Scientist: The target is acylphosphatase from Synechococcus sp., and the binder is a nanobody, each numbered sequentially along its chain.

Target: MSDRVRVHVWIRGRVQGVGFRAHTEAMALHAGVQGWVRNLRDGRVEAVFEGSPAAVEAMLRWCQQGSPGSVVEAIEQRSEPPEGLPTFEIRPTV

Starting nanobody: EVQLVESGGGLVQAGGSLRLSCVASGITSGRYAPAWYRQPPGNERDWVATIAKTAPSNADSVKGRFTVSRDNAKNTLYLQMNSLEPEDTATYYCWDMINNIWGQGTLVTVSS

How does the starting design sit?

Colleague: It lies across the target helix carrying A22 to H30. From CDR2, T50 meets target A22 and hydrogen-bonds to H23, A52 meets target E25, and K53 reaches target E25, L29 and the F88 backbone. From CDR3, W95, M97 and I98 cover target H23, A26, M27, H30 and W62. Binder W95 also joins framework Y37 and W102 around target P68, while framework W47 rests on target V18 and G19. All structures and binding changes here come from computation, not experiment.

Scientist: What does A35->Y/I98->P do to the binder?

Colleague: A35 grazes target H23, and I98 rests on target M27 and H30. The pair is predicted to destabilize the complex greatly. No reliable pose emerges, so crowding by tyrosine or a loop distorted by proline are only guesses.

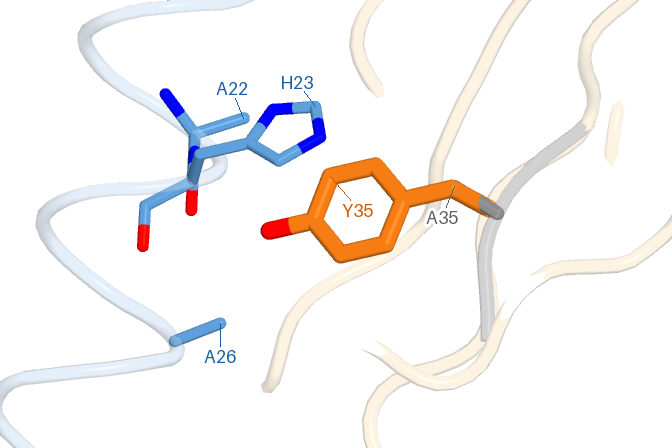
Binder A35->Y near target A22, H23 and A26, with the old side chain gray, the new one orange and target residues blue. The close-ups each come from a single predicted structure, whose polar contacts are dashed; the discussion ignores those that don't recur across predictions.

Scientist: And M97->I/N100->R?

Colleague: M97 contacts target H23, A26, M27 and W62, while N100 has no regular partner. Predicted affinity is higher, and this candidate becomes the parent for further substitutions. I97 keeps the helix contacts but drops W62, R100 brushes target Q65, and the hydrogen bond to target H23 passes from binder T50 to W95. The less flexible isoleucine may suit the helix, though neither substitution is isolated.

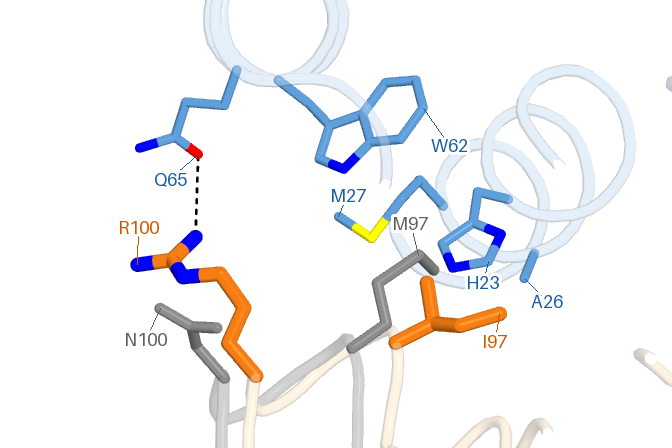
Binder M97->I/N100->R with target H23, A26, M27, W62 and Q65.

Scientist: What about S57->T/R100->L?

Colleague: S57 makes no lasting contact, and R100 only brushes target Q65. Computed binding goes down sharply. T57 skims target A22, L100 finds no partner, and binder W95 loses its bond to target H23. Leucine may be poorly suited to an exposed, polar spot.

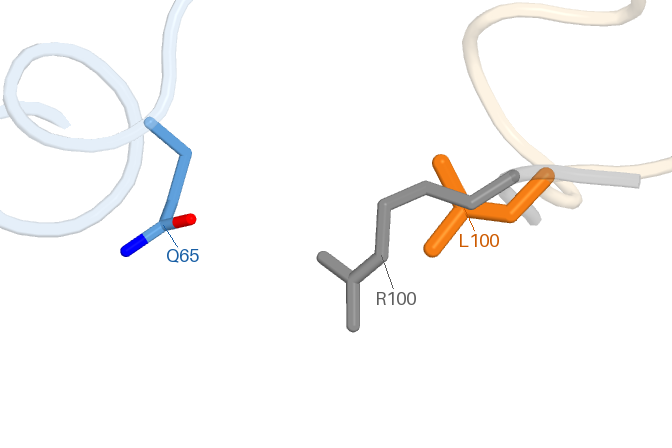
Binder R100->L with target Q65.

Scientist: How does R31->E/I97->R/I98->D fare?

Colleague: R31 grazes target L29 and H30, while the isoleucines cover target H23, A26, M27 and H30. The candidate comes out far behind in the prediction, without a dependable pose. Placing charges against a largely nonpolar patch is a plausible cause.

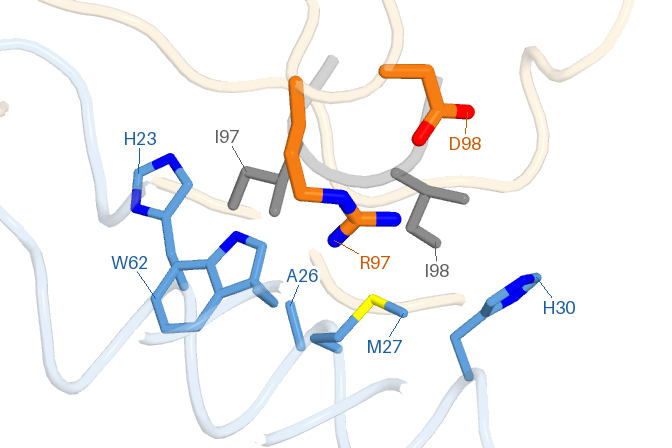
Binder I97->R/I98->D with target H23, A26, M27, H30 and W62.

Scientist: And R31->I/A52->K/K53->V?

Colleague: R31 lightly touches target L29 and H30, as A52 does target E25 and I90. K53 leans on target L29 and hydrogen-bonds to E25, T87 and F88. The modelled interaction gets much weaker. I31 skims target H30, K52 meets target E25 without a salt bridge, and V53 keeps only L29. Losing those hydrogen bonds without replacement probably contributes.

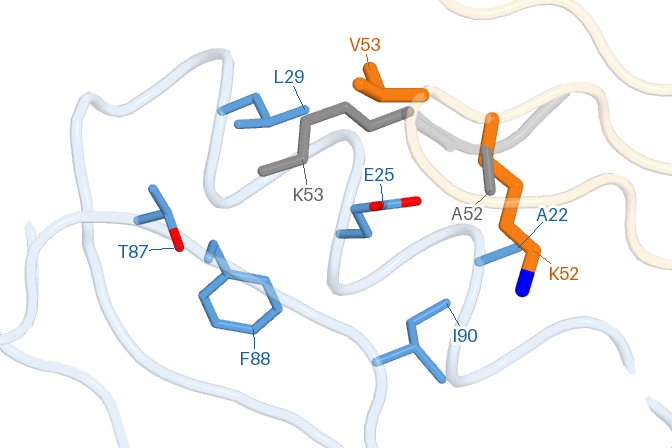
Binder A52->K/K53->V with target A22, E25, L29, T87, F88 and I90.

Scientist: What happens with T50->S/I97->L/R100->K?

Colleague: T50 sits on target A22, I97 on target H23, A26 and M27, and R100 near target Q65. Predicted affinity is lower. L97 adds target W62 and K100 still brushes Q65, but S50 only skims A22 and H23, and the binder's K53 backbone loses its bond to target E25. A looser CDR2 may outweigh the added contact.

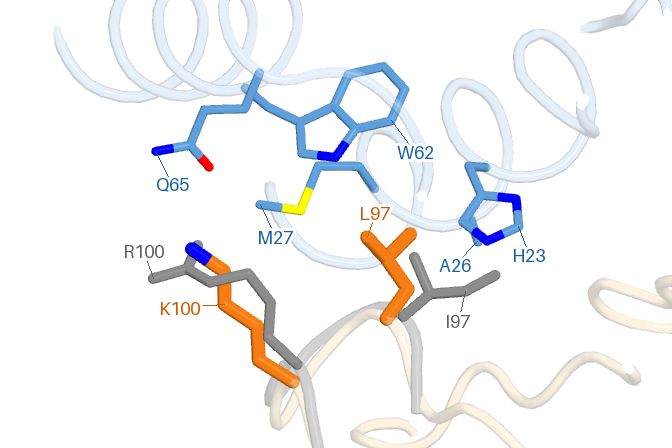
Binder I97->L/R100->K with target H23, A26, M27, W62 and Q65.

Scientist: What about R31->L/K53->G/A55->R?

Colleague: R31 grazes target L29 and H30, K53 engages target E25, L29, T87 and F88, and A55 has no partner. The combination is predicted to stabilize the complex and becomes the parent. L31 leaves the interface and G53 just skims L29, but R55 forms a salt bridge with E25, and binder T50 takes back the target H23 bond from W95. The new charge pair plausibly makes up for the lost lysine.

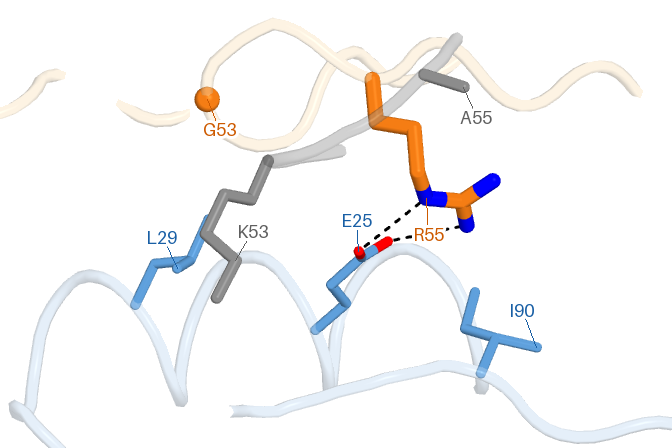
Binder K53->G/A55->R with target E25, L29 and I90, the old binder superimposed on the new pose.

Scientist: And Y32->D/S57->N?

Colleague: Y32 has no steady partner, and S57 grazes target A22 and I90. Computed binding is essentially unchanged, so the parent stays. D32 hydrogen-bonds to target H30, and N57 rests on A22 and bonds to target E25. These bonds may only repay the cost of taking polar groups out of water.

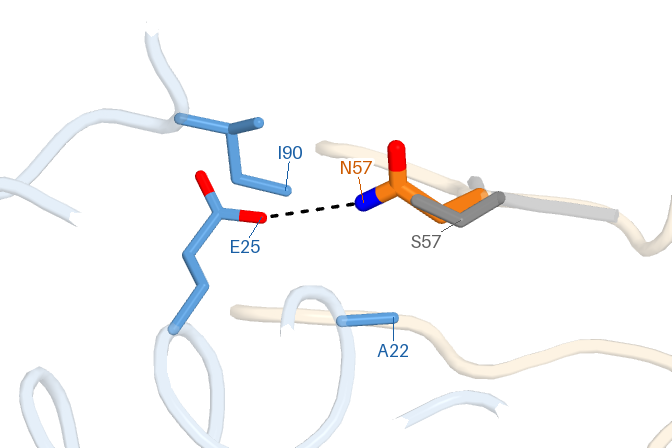
Binder S57->N with target A22, E25 and I90.

Scientist: How about A35->G/A52->L/S57->R?

Colleague: A35 contacts target H23, A52 target E25 and A26, and S57 lightly touches target A22 and I90. Predicted affinity is much lower. L52 keeps its neighbours and R57 forms a salt bridge with E25, but G35 loses contact, and the hydrogen bonds from binder Y37 to target P68 and binder T50 to H23 disappear. The larger side chains may push the binder off its seat.

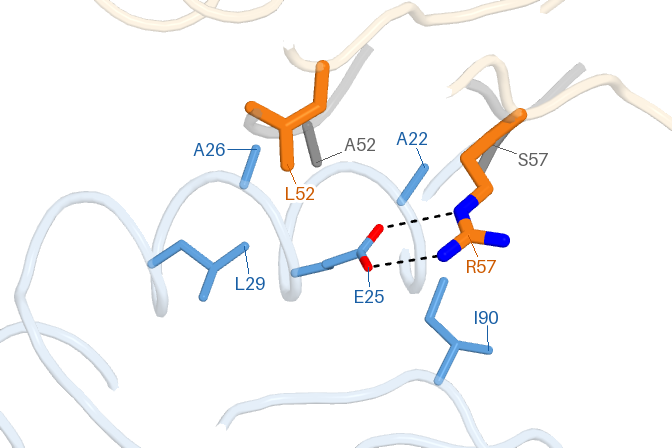
Binder A52->L/S57->R with target A22, E25, A26, L29 and I90.

Scientist: What does T50->L/R55->Y/I98->P do?

Colleague: T50 touches target A22 and bonds to H23, R55 pairs with target E25, and I98 covers target M27 and H30. The modelled interaction gets weaker. L50 and P98 keep the same neighbours, but leucine cannot make the hydrogen bond and Y55 finds no partner. The missing salt bridge is a likely contributor.

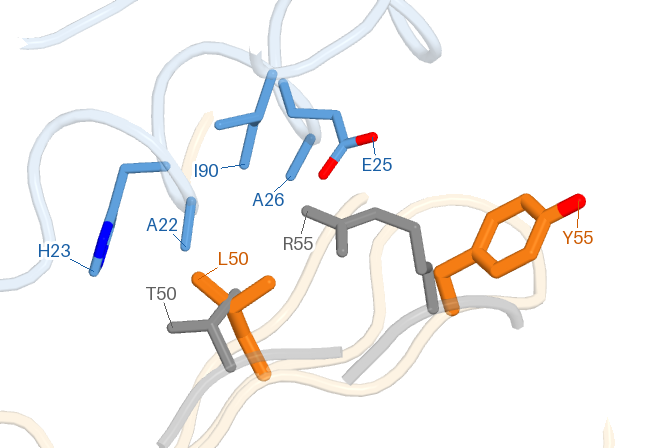
Binder T50->L/R55->Y with target A22, H23, E25, A26 and I90.

Scientist: And P34->M/T54->D?

Colleague: Neither old residue has a lasting target contact. This candidate comes out ahead in the prediction and is the new parent. The new residues also stay off the target, yet binder R55 gains hydrogen bonds to target T87 and the F88 backbone, and binder Y37 replaces T50 in bonding to target H23. The effect seems indirect, perhaps through loop shape.

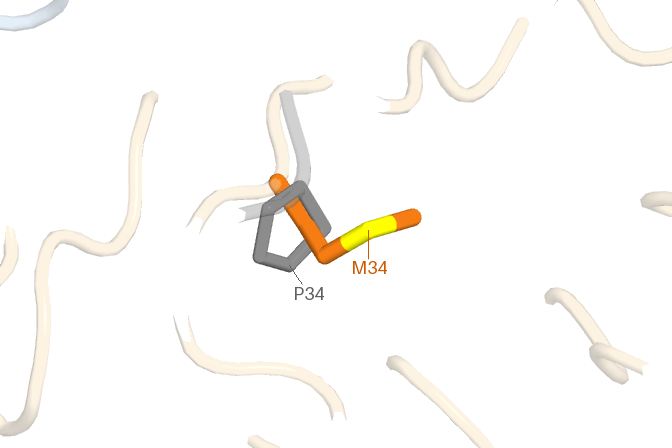
Binder P34->M, with no target residue near enough to draw.

Scientist: What about S57->N/R100->K?

Colleague: S57 skims target A22, E25 and I90, while R100 now lies against target Q65 and bonds to the G66 backbone. Predicted affinity holds about level, and the parent is kept. N57 again rests on A22 and bonds to E25, whereas K100 loses contact. A gain may offset a loss, or both may be small.

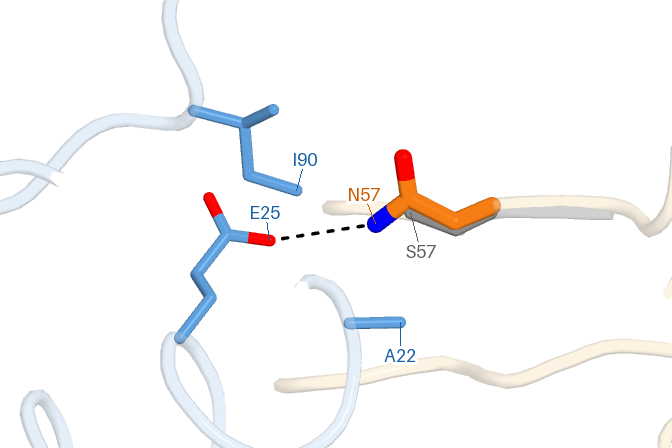
Binder S57->N beside target A22, E25 and I90.

Scientist: How does I97->T/I98->G fare?

Colleague: I97 covers target H23 and M27, and I98 target M27 and H30. Computed binding goes down steeply. T97 keeps M27 and hydrogen-bonds to H23, but G98 loses contact, and binder Y37 loses its bond to target P68. Less nonpolar cover over M27 is the likely cost.

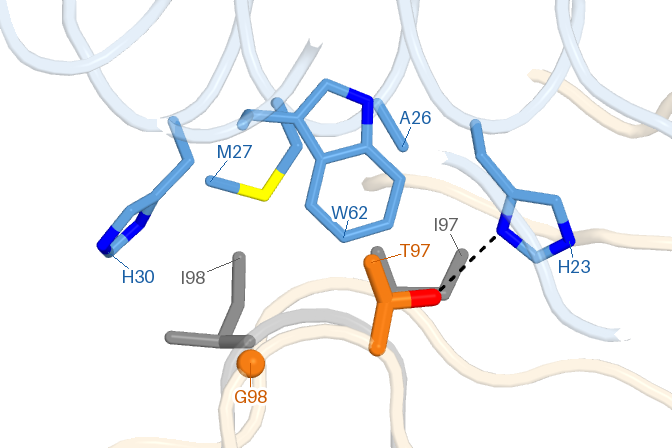
Binder I97->T/I98->G with target H23, A26, M27, H30 and W62.

Scientist: And G53->W/S57->N?

Colleague: G53 grazes target L29, and S57 target A22, E25 and I90. The modelled interaction is about as strong as before, so the parent stands. W53 lies against target L29 and H30, and N57 bonds to E25, which binder A52 no longer rests on. Position 53 apparently has room for bulk, with no evident reward.

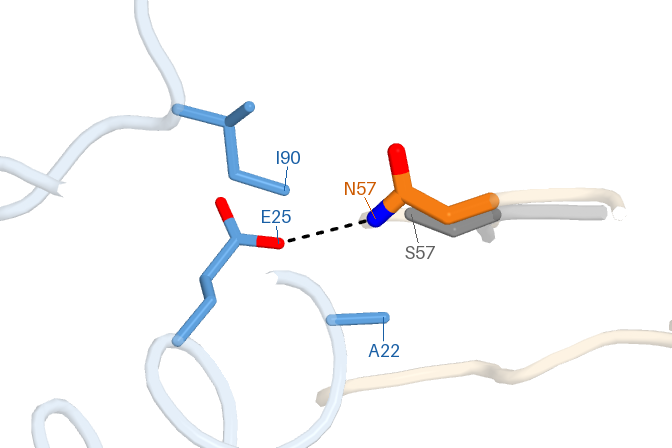
Binder S57->N near target A22, E25 and I90.

Scientist: What happens with A52->Y/I98->L/R100->F?

Colleague: A52 meets target E25 and A26, I98 target M27 and H30, and R100 target Q65 and G66. The set is predicted to destabilize the complex substantially. Y52 reaches target A26, L29 and H30, L98 keeps its neighbours, and F100 meets target W62 and Q65. However, binder R55 loses its bonds to target T87 and F88, possibly because tyrosine displaces CDR2.

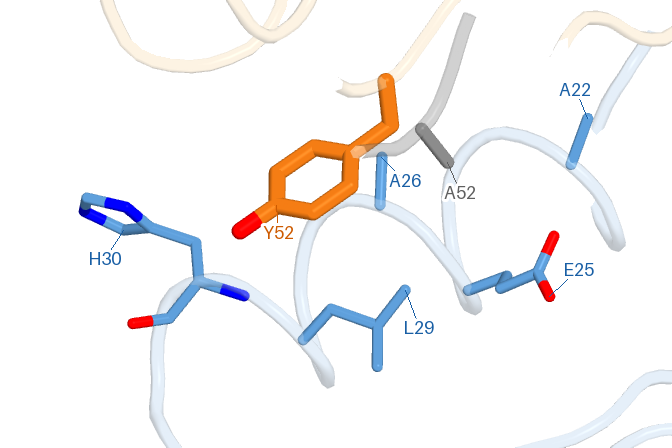
Binder A52->Y with target A22, E25, A26, L29 and H30.

Scientist: How about R55->K/I97->P?

Colleague: R55 ties together target E25, T87 and F88, and I97 covers target H23 and M27. Predicted affinity is far lower. K55 retains the salt bridge but not the bonds to T87 and F88, and P97 loses M27. Lysine lacks arginine's broad hydrogen-bonding head and proline constrains the backbone, so either could be responsible.

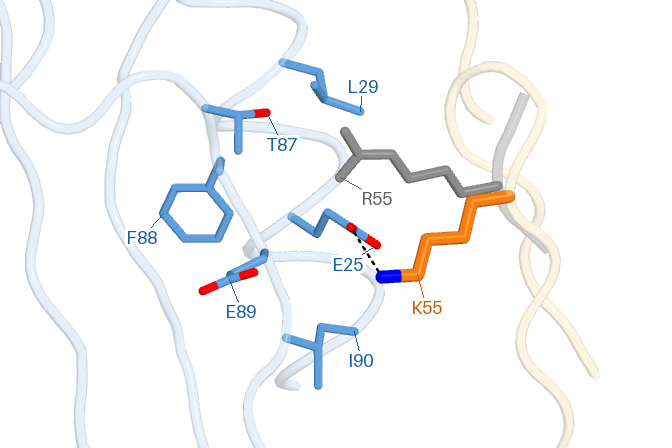
Binder R55->K with target E25, L29, T87, F88, E89 and I90.

Scientist: And I98->H/R100->D?

Colleague: I98 rests on target M27 and H30, and R100 engages target Q65 and G66. The modelled interaction gets far weaker. H98 keeps both neighbours, but D100 loses contact, binder I97 slips off M27, and binder Y37 loses its bond to target H23. The more polar 98 and the reversed charge may together unsettle CDR3.

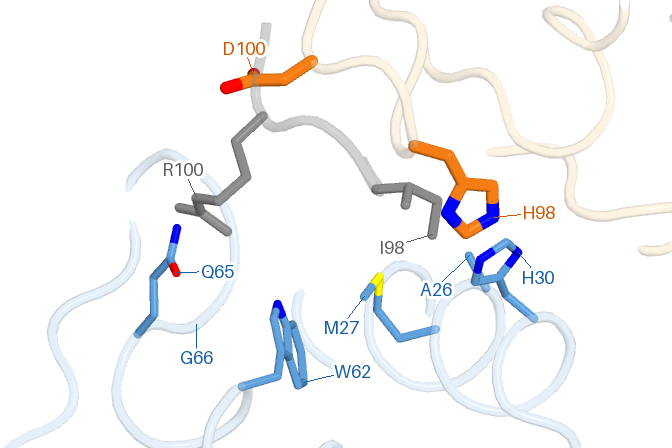
Binder I98->H/R100->D with target A26, M27, H30, W62, Q65 and G66.

Scientist: What about I98->L/R100->T?

Colleague: Again, I98 starts on target M27 and H30, and R100 on target Q65 and G66. Computed binding goes down. L98 holds its contacts while T100 has none. Losing arginine's reach may matter, although lysine was tolerated alongside S57->N, so leucine's different shape could also contribute.

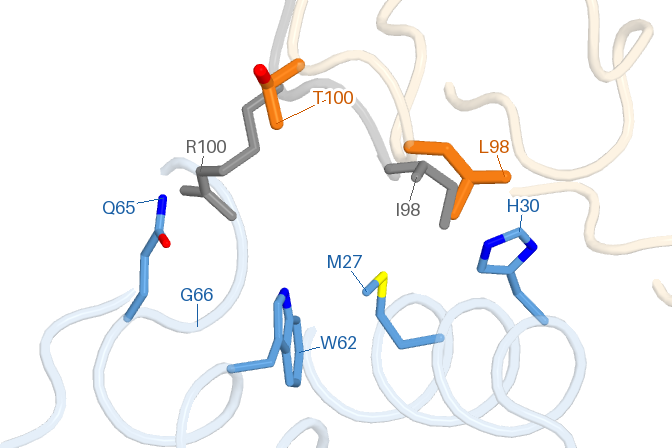
Binder I98->L/R100->T with target M27, H30, W62, Q65 and G66.

Scientist: And A33->D/T50->I/I98->A?

Colleague: A33 grazes target A26, T50 sits on target A22, and I98 on target M27 and H30. The candidate comes out well behind in the prediction, by a large margin. D33 presses against A26 and I50 adds target H23, but A98 hardly reaches its neighbours, and binder R55 loses its bond to target T87. A charge against alanine and thinner cover over M27 are both plausible costs.

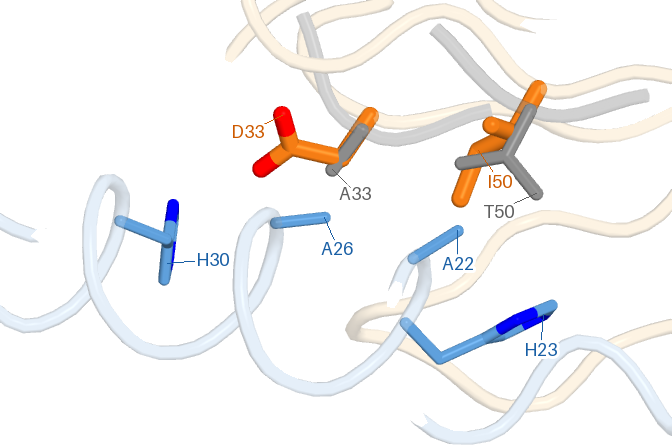
Binder A33->D/T50->I with target A22, H23, A26 and H30.

Scientist: Which design is best overall?

Colleague: The parent carrying R31->L/P34->M/K53->G/T54->D/A55->R/M97->I/N100->R. Its predicted affinity is far higher than the starting design's, and its interface is modelled with confidence.

Final nanobody: EVQLVESGGGLVQAGGSLRLSCVASGITSGLYAMAWYRQPPGNERDWVATIAGDRPSNADSVKGRFTVSRDNAKNTLYLQMNSLEPEDTATYYCWDIINRIWGQGTLVTVSS

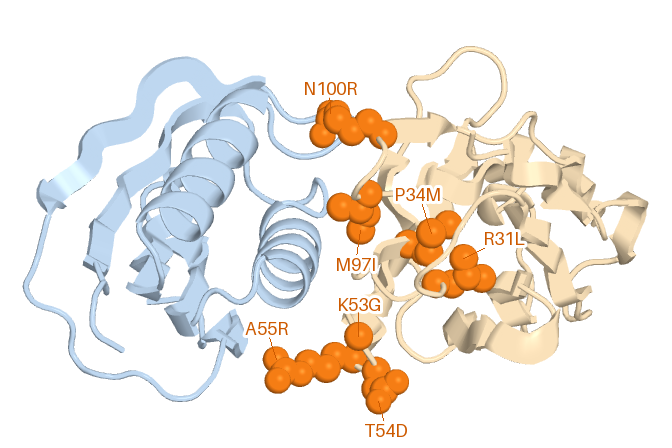
The final complex, with the target pale blue, the binder pale orange and side chains that differ from the start as orange spheres.

Scientist: So what does this target want from a binder?

Colleague: Substitutions always come in groups here, so individual roles are inferred. The predictions favor branched, nonpolar side chains at binder 97 and 98, with isoleucines covering target H23, M27 and H30. They favor arginine at binder 55, pairing with target E25 while bonding to T87 and F88, and a long, positive side chain at binder 100, near target Q65 and G66. Binder T50 and a small A52 fit against the helix.

Around these, binder Y37, W95 and W102 enclose target P68, binder W47 covers target V18, G19 and A22, and binder E44 pairs with target R14, though none of these positions is varied.

The predictions disfavor candidates that put charge, proline or small residues at binder 97 or 98, add bulk at 52, or replace R55. Extra contacts alone do not reliably raise computed binding, especially when they come at the expense of existing hydrogen bonds.